Designing a minibinder against a ricin B lectin domain

The target is a ricin B lectin domain-containing protein from leotiomyceta, and the sequence used may be just one domain of it. Its site consists mostly of loops, with some strand residues, and mixes hydrophobic and charged side chains.

Target sequence: MMLRTSAVFLALAAMGLAQAPEGYSTVYITSKVNTKFVIVPKERTAGTTTIVKTANNTPEQQWYLKTGSTKIQLADSTLCVDGGPQDNWRDMGKIYVNECADTESQNWFVMDDGRIALEASNQQQCVDLVFMRAVENNDVGLFSCAGLGNTGAADAGINWPLVNVTVTA

Starting binder, 66 residues: MLEELKEKLRKFVKENPKWLKKDMTESQFIKVFAKLVPESVEYDEAFEYLKELYEFWKELKKESEQ

Structure prediction before any mutation:
């Protein structure tokens, strides 16, 4: 049974090859507002926006990232989280997925306290659950990292508990 | 839509006058009062309404300071 033998073998090989880059973890990005919701792209297509969906424990909802300065790459894809053009780096600015590139809008800072900042915004804009609405298909955008009431990481809308994926599930 | 939202906000602050004493940035106001805008309103449009409401709230706040 060599690597060339069956469709089942190809499907397993594709899933087995979908691993995080060196130094990166594979995670679900959950909302602290309600941790059963995770960040996904609206579509697995460059230029689409990000939303939350109910966690389903499948690879389609996984991201590659690391603590500190990082890209945030959709697992098994060439798509990275993107803050868009500079005039979008503001409260309620949309967050996209685009082809991974060496562009400042794709550089994020994953804080130890659960916040995820757009590095190019001088870490002033964080990934946010829009309007704090933890419902299927609700938008994910940008909001001040200072958080509601200047509470920083205590603002559940900008806090994203990461769940590491175990290889054996 | 905006005039309806202003009326909702005016009613809210009349029923809850302590809110006019709070200091809130625009971003904080938006996060607190986003629920006034129906979920059917598009993201960017809702944000613009909430910015207008923030300006209106500041006017109400000034009117209450005697």
């Amino acid at each position: 049974m060599m690597l060339r033998t069956s469709a089942v073998f190809l499907a397993l090989a594709a899933m087995g090859l979908a691993q995080a880059p060196e130094g990166y973890s594979t995670v679900y990005i959950t909302s602290k507002v309600n941790t059963k919701f995770v960040i996904v792209p609206k579509e697995r297509t460059a230029g689409t926006t990000t939303i939350v969906k109910t966690a389903n424990n499948t690879p389609e909802q996984q991201w590659y990232l690391k603590t500190g300065s990082t890209k945030i790459q959709l697992a098994d894809s060439t798509l990275c989280v993107d803050g868009g053009p500079q005039d979008n780096w503001r409260d309620m600015g949309k967050i996209y997925v685009n082809e991974c590139a060496d562009t400042e809008s794709q550089n994020w800072f994953v804080m130890d306290d659960g916040r995820i900042a757009l590095e190019a915004s001088n870490q002033q804009q964080c990934v946010d659950l829009v309007f704090m609405r933890a419902v299927e298909n609700n938008d994910v955008g940008l909001f001040s990292c200072a958080g509601l009431g200047n509470t920083g990481a205590a603002d559940a809308g900008i806090n994203w508990p990461l769940v590491n994926v175990t290889v054996t599930a | 839509m905006l005039e309806e939202l202003k009326e909702k906000l005016r009613k809210f602050v009349k029923e809850n006058p302590k809110w006019l004493k709070k200091d809130m940035t625009e971003s904080q106001f938006i996060k607190v009062f986003a629920k006034l805008v129906p979920e059917s309103v598009e993201y960017d449009e809702a944000f613009e309404y909430l910015k207008e409401l923030y300006e209106f709230w500041k006017e109400l706040k000034k009117e209450s300071e005697q």

The binder meets the site with its third and fourth helices and the loop between them. All structures and outcomes here are computed predictions, not measurements. Each step makes replacements in the best binder so far, called the reference.

Problem: What does p.Lys31Leu/p.Ala34Tyr do to the starting binder?

Solution: It is predicted to be damaging. In the reference, third-helix Lys31 forms salt bridges with target Asp128 and Asp155, while loop residue Ala34 rests against target Phe131. The variant cannot be placed reliably. Lost charge or added bulk could be responsible.

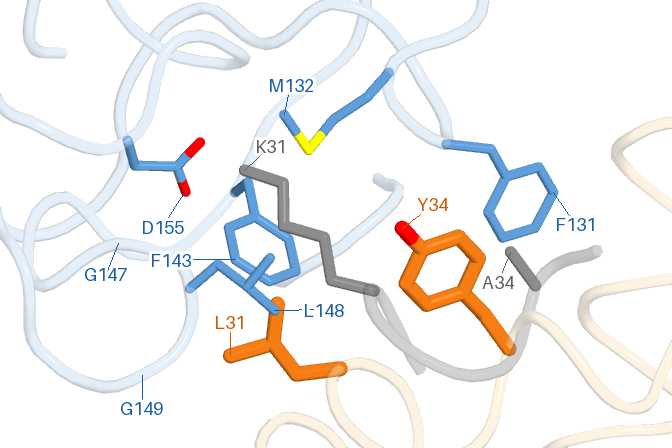
The p.Lys31Leu/p.Ala34Tyr replacements, with old side chains gray, new ones orange, and target residues including Phe131, Phe143 and Asp155 blue. Dashes in these pictures mark polar contacts in a single prediction; the discussion ignores those that don't recur across predictions.

Problem: How does p.Lys35Thr/p.Tyr43Asn fare?

Solution: The pair is predicted to be damaging. Loop residue Lys35 only grazes target Arg133, but fourth-helix Tyr43 hydrogen-bonds to the backbone of target Met92 and lies against target Met92, Lys94, Val130 and Asp139. No dependable complex emerges. Asparagine may be too short, though neither replacement is tested alone.

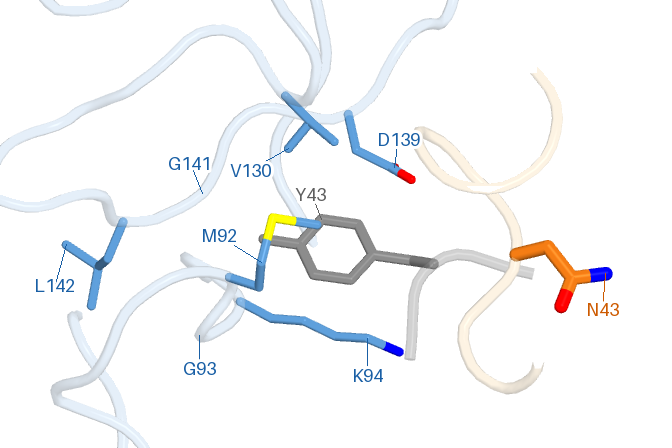
The p.Tyr43Asn replacement, overlaid on the reference pose, near target Met92, Lys94 and Val130.

Problem: What about p.Lys31Arg?

Solution: It is predicted to be tolerated, with essentially no change, so the reference stays. Arginine keeps the salt bridges to target Asp128 and Asp155 but loses contact with target Leu148. Either positive side chain appears to suit this acidic spot.

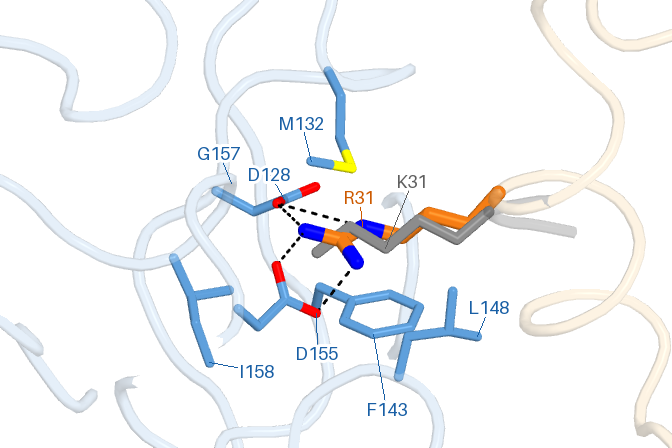
The p.Lys31Arg replacement beside target Asp128, Leu148 and Asp155.

Problem: What follows from p.Lys35Arg/p.Phe47Gly?

Solution: A damaging effect is predicted. Fourth-helix Phe47 leans on target Met92 in the reference, and the variant has no trustworthy placement. Glycine removes that side chain and may loosen the helix, although Arg35 could contribute.

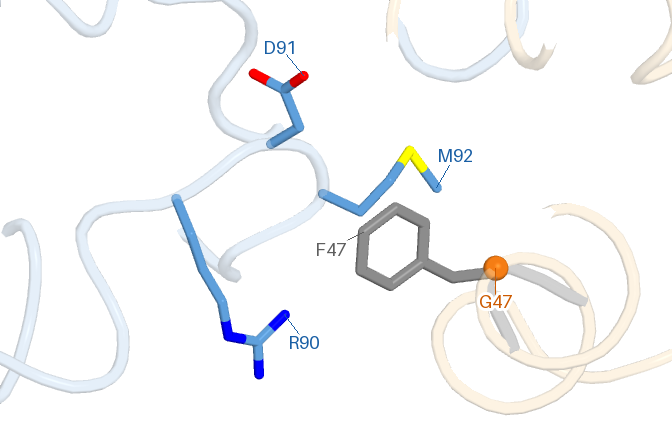
The p.Phe47Gly replacement, overlaid on the reference pose, near target Arg90, Asp91 and Met92.

Problem: Where does p.Tyr43Leu/p.Leu50Tyr lead?

Solution: It is predicted to be strongly advantageous, and both replacements enter the reference. Leu43 gives up target Met92 and Lys94, keeps target Val130 and Asp139, and reaches target Phe131 and Arg133. Farther along the fourth helix, Tyr50 touches target Phe131 as leucine did.

Elsewhere, binder Gln28 gains a hydrogen bond to target Asn150, binder Ile30 meets target Phe143, and binder Glu39 gains a backbone hydrogen bond to target Arg133, while binder Val32 and Ala34 lose contacts. The binder seems to settle differently, and this step cannot divide the credit.

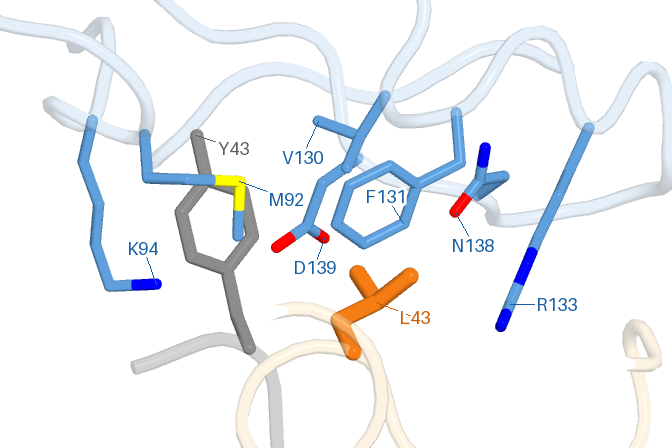
The p.Tyr43Leu replacement among target Val130, Phe131, Arg133 and Asp139.

Problem: How does this reference respond to p.Ser27His/p.Leu43Tyr?

Solution: The combination is predicted to be severely damaging. Third-helix Ser27 hydrogen-bonds to target Asp91 in the reference, and Leu43 sits against target Val130 and Phe131. With larger rings at both positions, no convincing arrangement is found, perhaps through crowding.

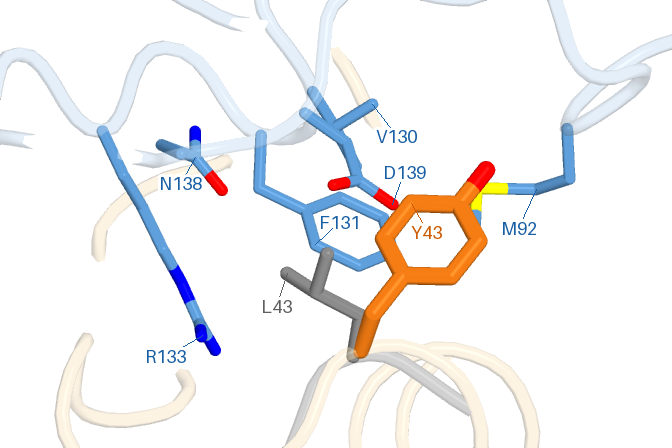
The p.Leu43Tyr replacement, overlaid on the reference pose, near target Val130, Phe131 and Arg133.

Problem: What happens with p.Glu39Asp?

Solution: It is predicted to be strongly damaging. The shorter loop residue retains its backbone hydrogen bond and packing with target Arg133 and adds a salt bridge to it, while binder Ala34 regains target Phe131. These contacts do not explain the result.

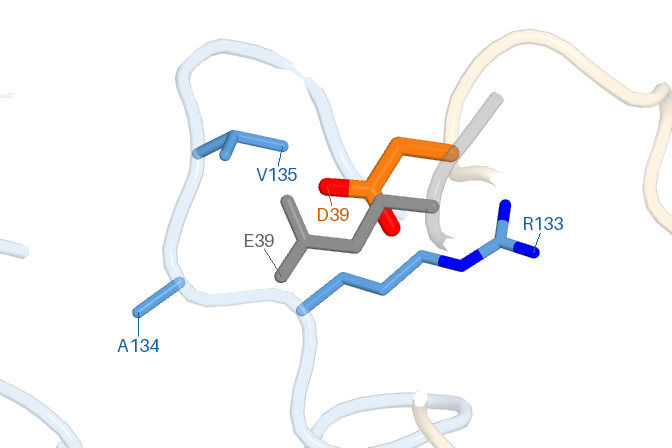
The p.Glu39Asp replacement beside target Arg133, Ala134 and Val135.

Problem: And p.Phe47Ile?

Solution: The prediction is severely damaging. Binder Phe47 now spans target Met92 and Phe131, whereas the isoleucine variant finds no reliable position. Hydrophobicity alone seems insufficient, and the ring's reach and flat shape probably matter.

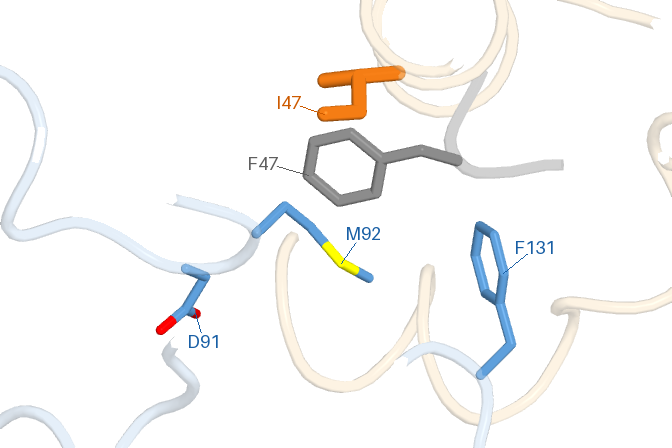
The p.Phe47Ile replacement near target Asp91, Met92 and Phe131.

Problem: What comes of p.Lys31Met/p.Tyr50Trp?

Solution: Together they are predicted to be highly damaging, and the binder's placement becomes uncertain. Methionine cannot reproduce lysine's salt bridges to target Asp128 and Asp155, and tryptophan enlarges the ring facing target Phe131. Either could account for the decline.

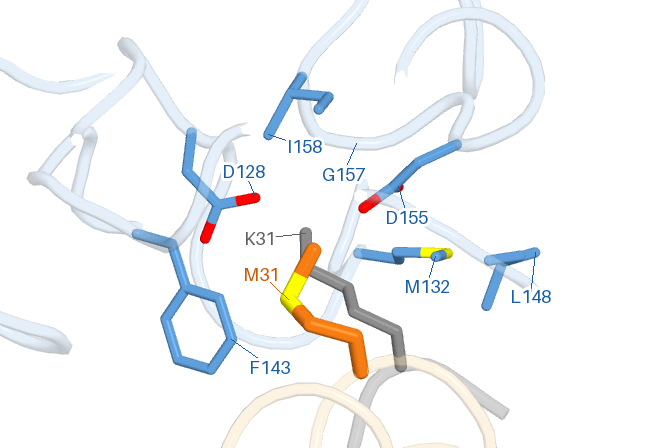
The p.Lys31Met replacement, overlaid on the reference pose, near target Asp128, Phe143 and Asp155.

Problem: How does p.Lys31Arg/p.Leu43Lys compare?

Solution: It is predicted to be strongly damaging. Arg31 preserves lysine's contacts. Lys43 gains a salt bridge to target Asp139 but leaves target Arg133, which also loses its backbone hydrogen bonds with binder Pro38, Glu39 and Val41. The earlier tolerance of Arg31 casts suspicion on Lys43, although the reference has since changed.

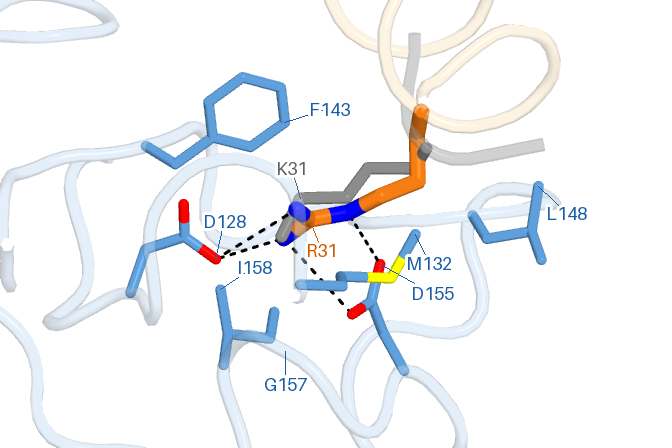
The p.Lys31Arg replacement among target Asp128, Met132 and Asp155.

Problem: What does p.Leu43Tyr do alone?

Solution: A severely damaging effect is predicted. Leucine's fit against target Val130, Phe131, Arg133 and Asp139 gives way to an unreliable complex. This isolates Leu43 as important when binder Tyr50 is present, plausibly because a ring fits poorly here.

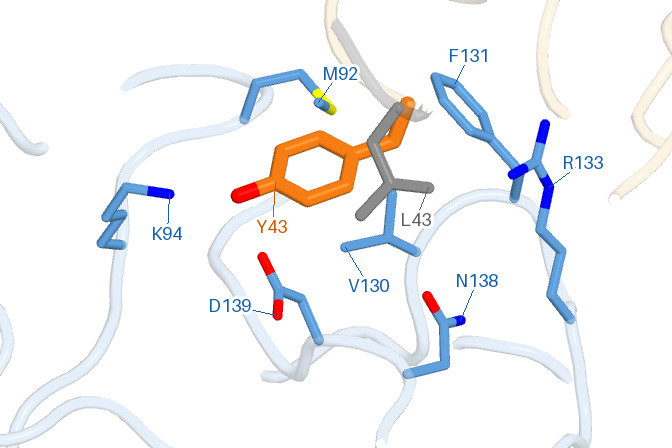
The p.Leu43Tyr replacement, overlaid on the reference pose, near target Met92, Val130 and Phe131.

Problem: What is the effect of p.Glu39Asp/p.Phe47Asn?

Solution: The pair is predicted to be highly damaging, with no credible placement. Polar asparagine is probably a poor substitute for a ring against target Met92 and Phe131. However, Asp39, facing target Arg133, already harms this reference alone.

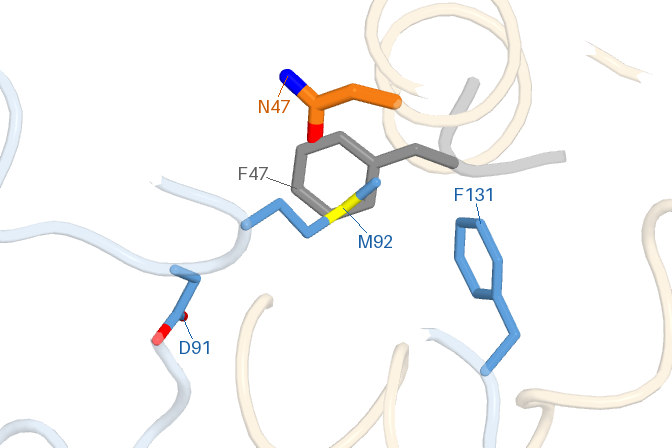
The p.Phe47Asn replacement beside target Asp91, Met92 and Phe131.

Problem: How does p.Ala34Val fare?

Solution: It is predicted to be advantageous and joins the reference. Alanine only brushes target Phe131 and Met132, while valine nestles against both. Its extra methyl groups probably fill a small hydrophobic gap beside the binder's loop.

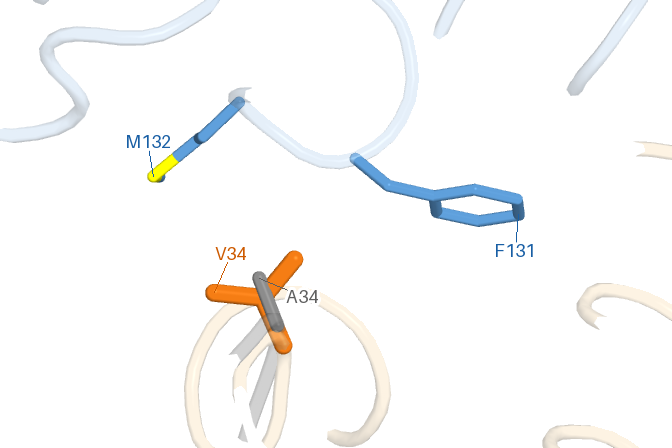
The p.Ala34Val replacement beside target Phe131 and Met132.

Problem: What about p.Ser27Asn?

Solution: This replacement is predicted to be strongly damaging. Asparagine keeps the hydrogen bond to target Asp91 and the contact with target Phe143, and now also presses against that aspartate. Binder Lys31 gains target Met132. Nothing in these contacts clearly explains the decline.

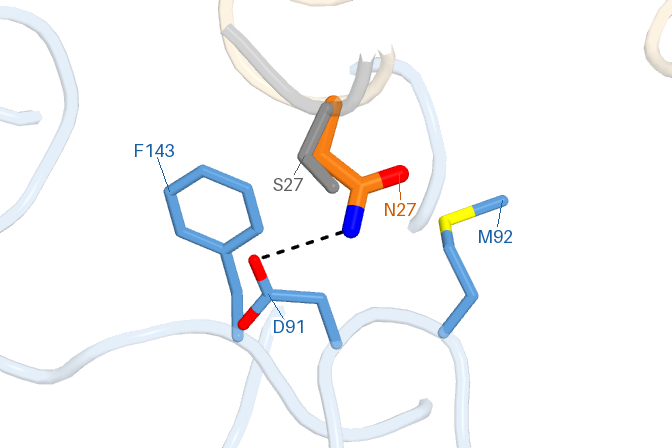
The p.Ser27Asn replacement near target Asp91, Met92 and Phe143, with the old binder overlaid on the new pose.

Problem: Where does p.Phe47Tyr lead?

Solution: It is predicted to be severely damaging. The ring keeps target Met92 but trades target Phe131 for target Arg90 and Asp91. Binder Ile30 also loses target Phe131, binder Pro38 loses its backbone bond to target Arg133, and binder Glu26 approaches the like-charged target Asp91. The hydroxyl may shift the whole interface, and new salt bridges to target Arg133 and Lys94 apparently cannot compensate.

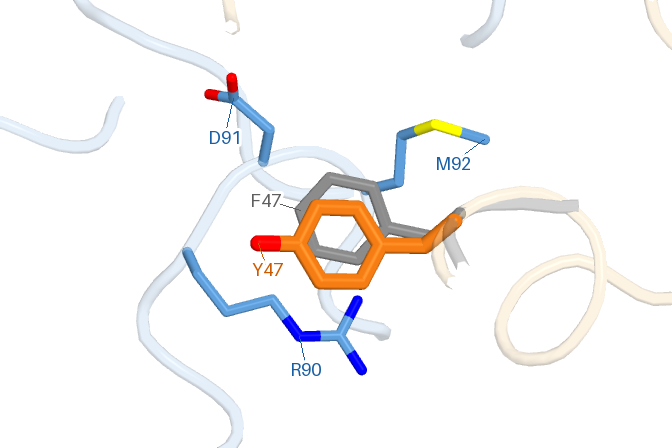
The p.Phe47Tyr replacement near target Arg90, Asp91 and Met92, with the old binder overlaid on the new pose.

Problem: What follows from p.Val34Leu/p.Ala46Leu?

Solution: A strongly damaging outcome is predicted. Binder Val34 and fourth-helix Ala46 both touch target Phe131, and enlarging them together leaves no dependable complex. One or both leucines may overfill the space.

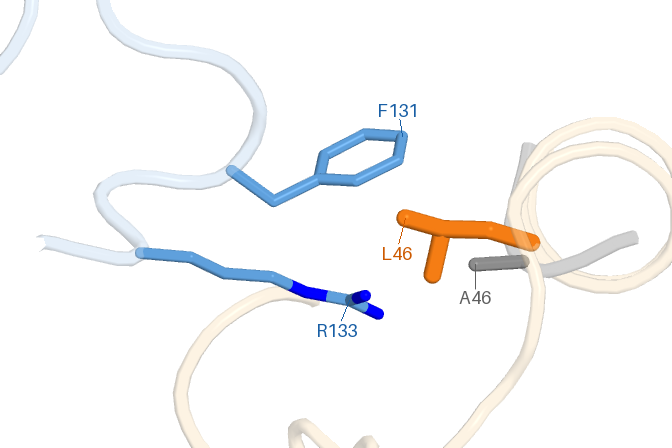
The p.Ala46Leu replacement, overlaid on the reference pose, near target Phe131 and Arg133.

Problem: What does p.Glu39Asp do with binder Val34 present?

Solution: It is predicted to be tolerated, with no appreciable change, and the reference keeps Glu39. Aspartate again retains the contacts with target Arg133 and adds a salt bridge. The contrast with its earlier outcome suggests that the surrounding sequence matters.

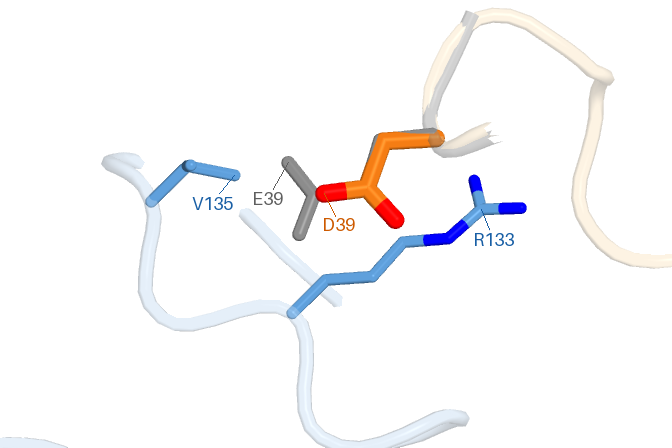
The p.Glu39Asp replacement beside target Arg133 and Val135.

Problem: And p.Leu43Phe?

Solution: It is predicted to be highly damaging. Leucine lies against target Val130, Phe131, Arg133 and Asp139, but the phenylalanine variant cannot be positioned with confidence. Since it lacks tyrosine's hydroxyl, ring bulk is the likelier difficulty in this arrangement.

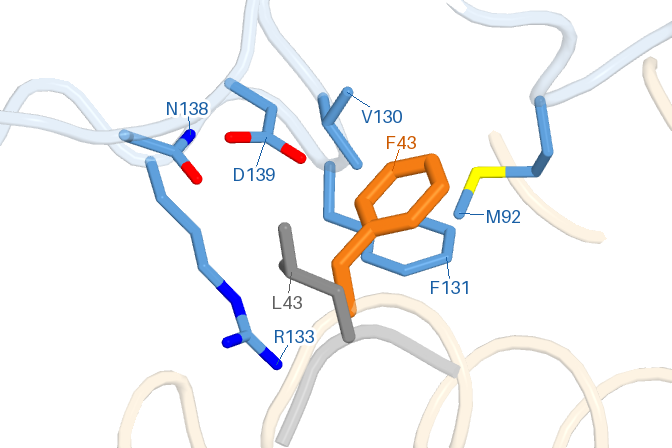
The p.Leu43Phe replacement, overlaid on the reference pose, near target Val130, Phe131 and Asp139.

The best design carries p.Ala34Val/p.Tyr43Leu/p.Leu50Tyr. It is predicted to be far better than the start, and its interface is modelled with confidence.

Final binder: MLEELKEKLRKFVKENPKWLKKDMTESQFIKVFVKLVPESVELDEAFEYYKELYEFWKELKKESEQ

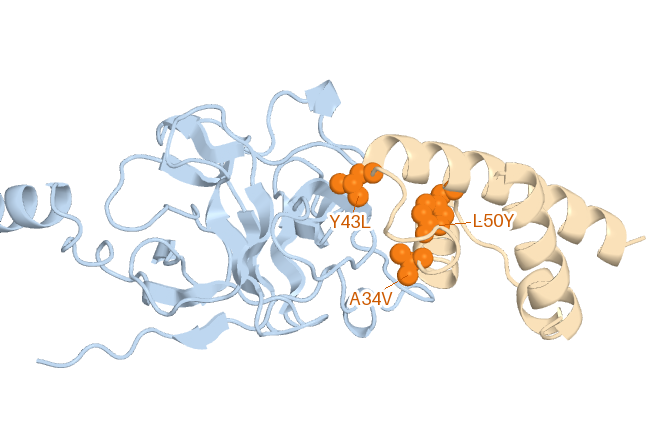
The final complex, with the target pale blue, the binder pale orange, and side chains that differ from the start as orange spheres.

What, then, does this target want? The predictions favor a closely fitted, mostly hydrophobic surround for target Phe131, made of binder Ile30, Val34, Leu43, Ala46, Phe47 and Tyr50. The clearest preferences are a small branched residue at 34, leucine at 43 and phenylalanine at 47, while the separate value of Tyr50 remains unknown. They also favor a positive residue at binder position 31 for target Asp128 and Asp155, serine at 27 for target Asp91, and a loop whose backbone hydrogen-bonds to target Arg133.

In this arrangement, the predictions discourage rings, and probably lysine, at 43, as well as replacing Phe47, enlarging Ser27 or putting leucine at both 34 and 46. An added salt bridge is not by itself a sign of better predicted binding.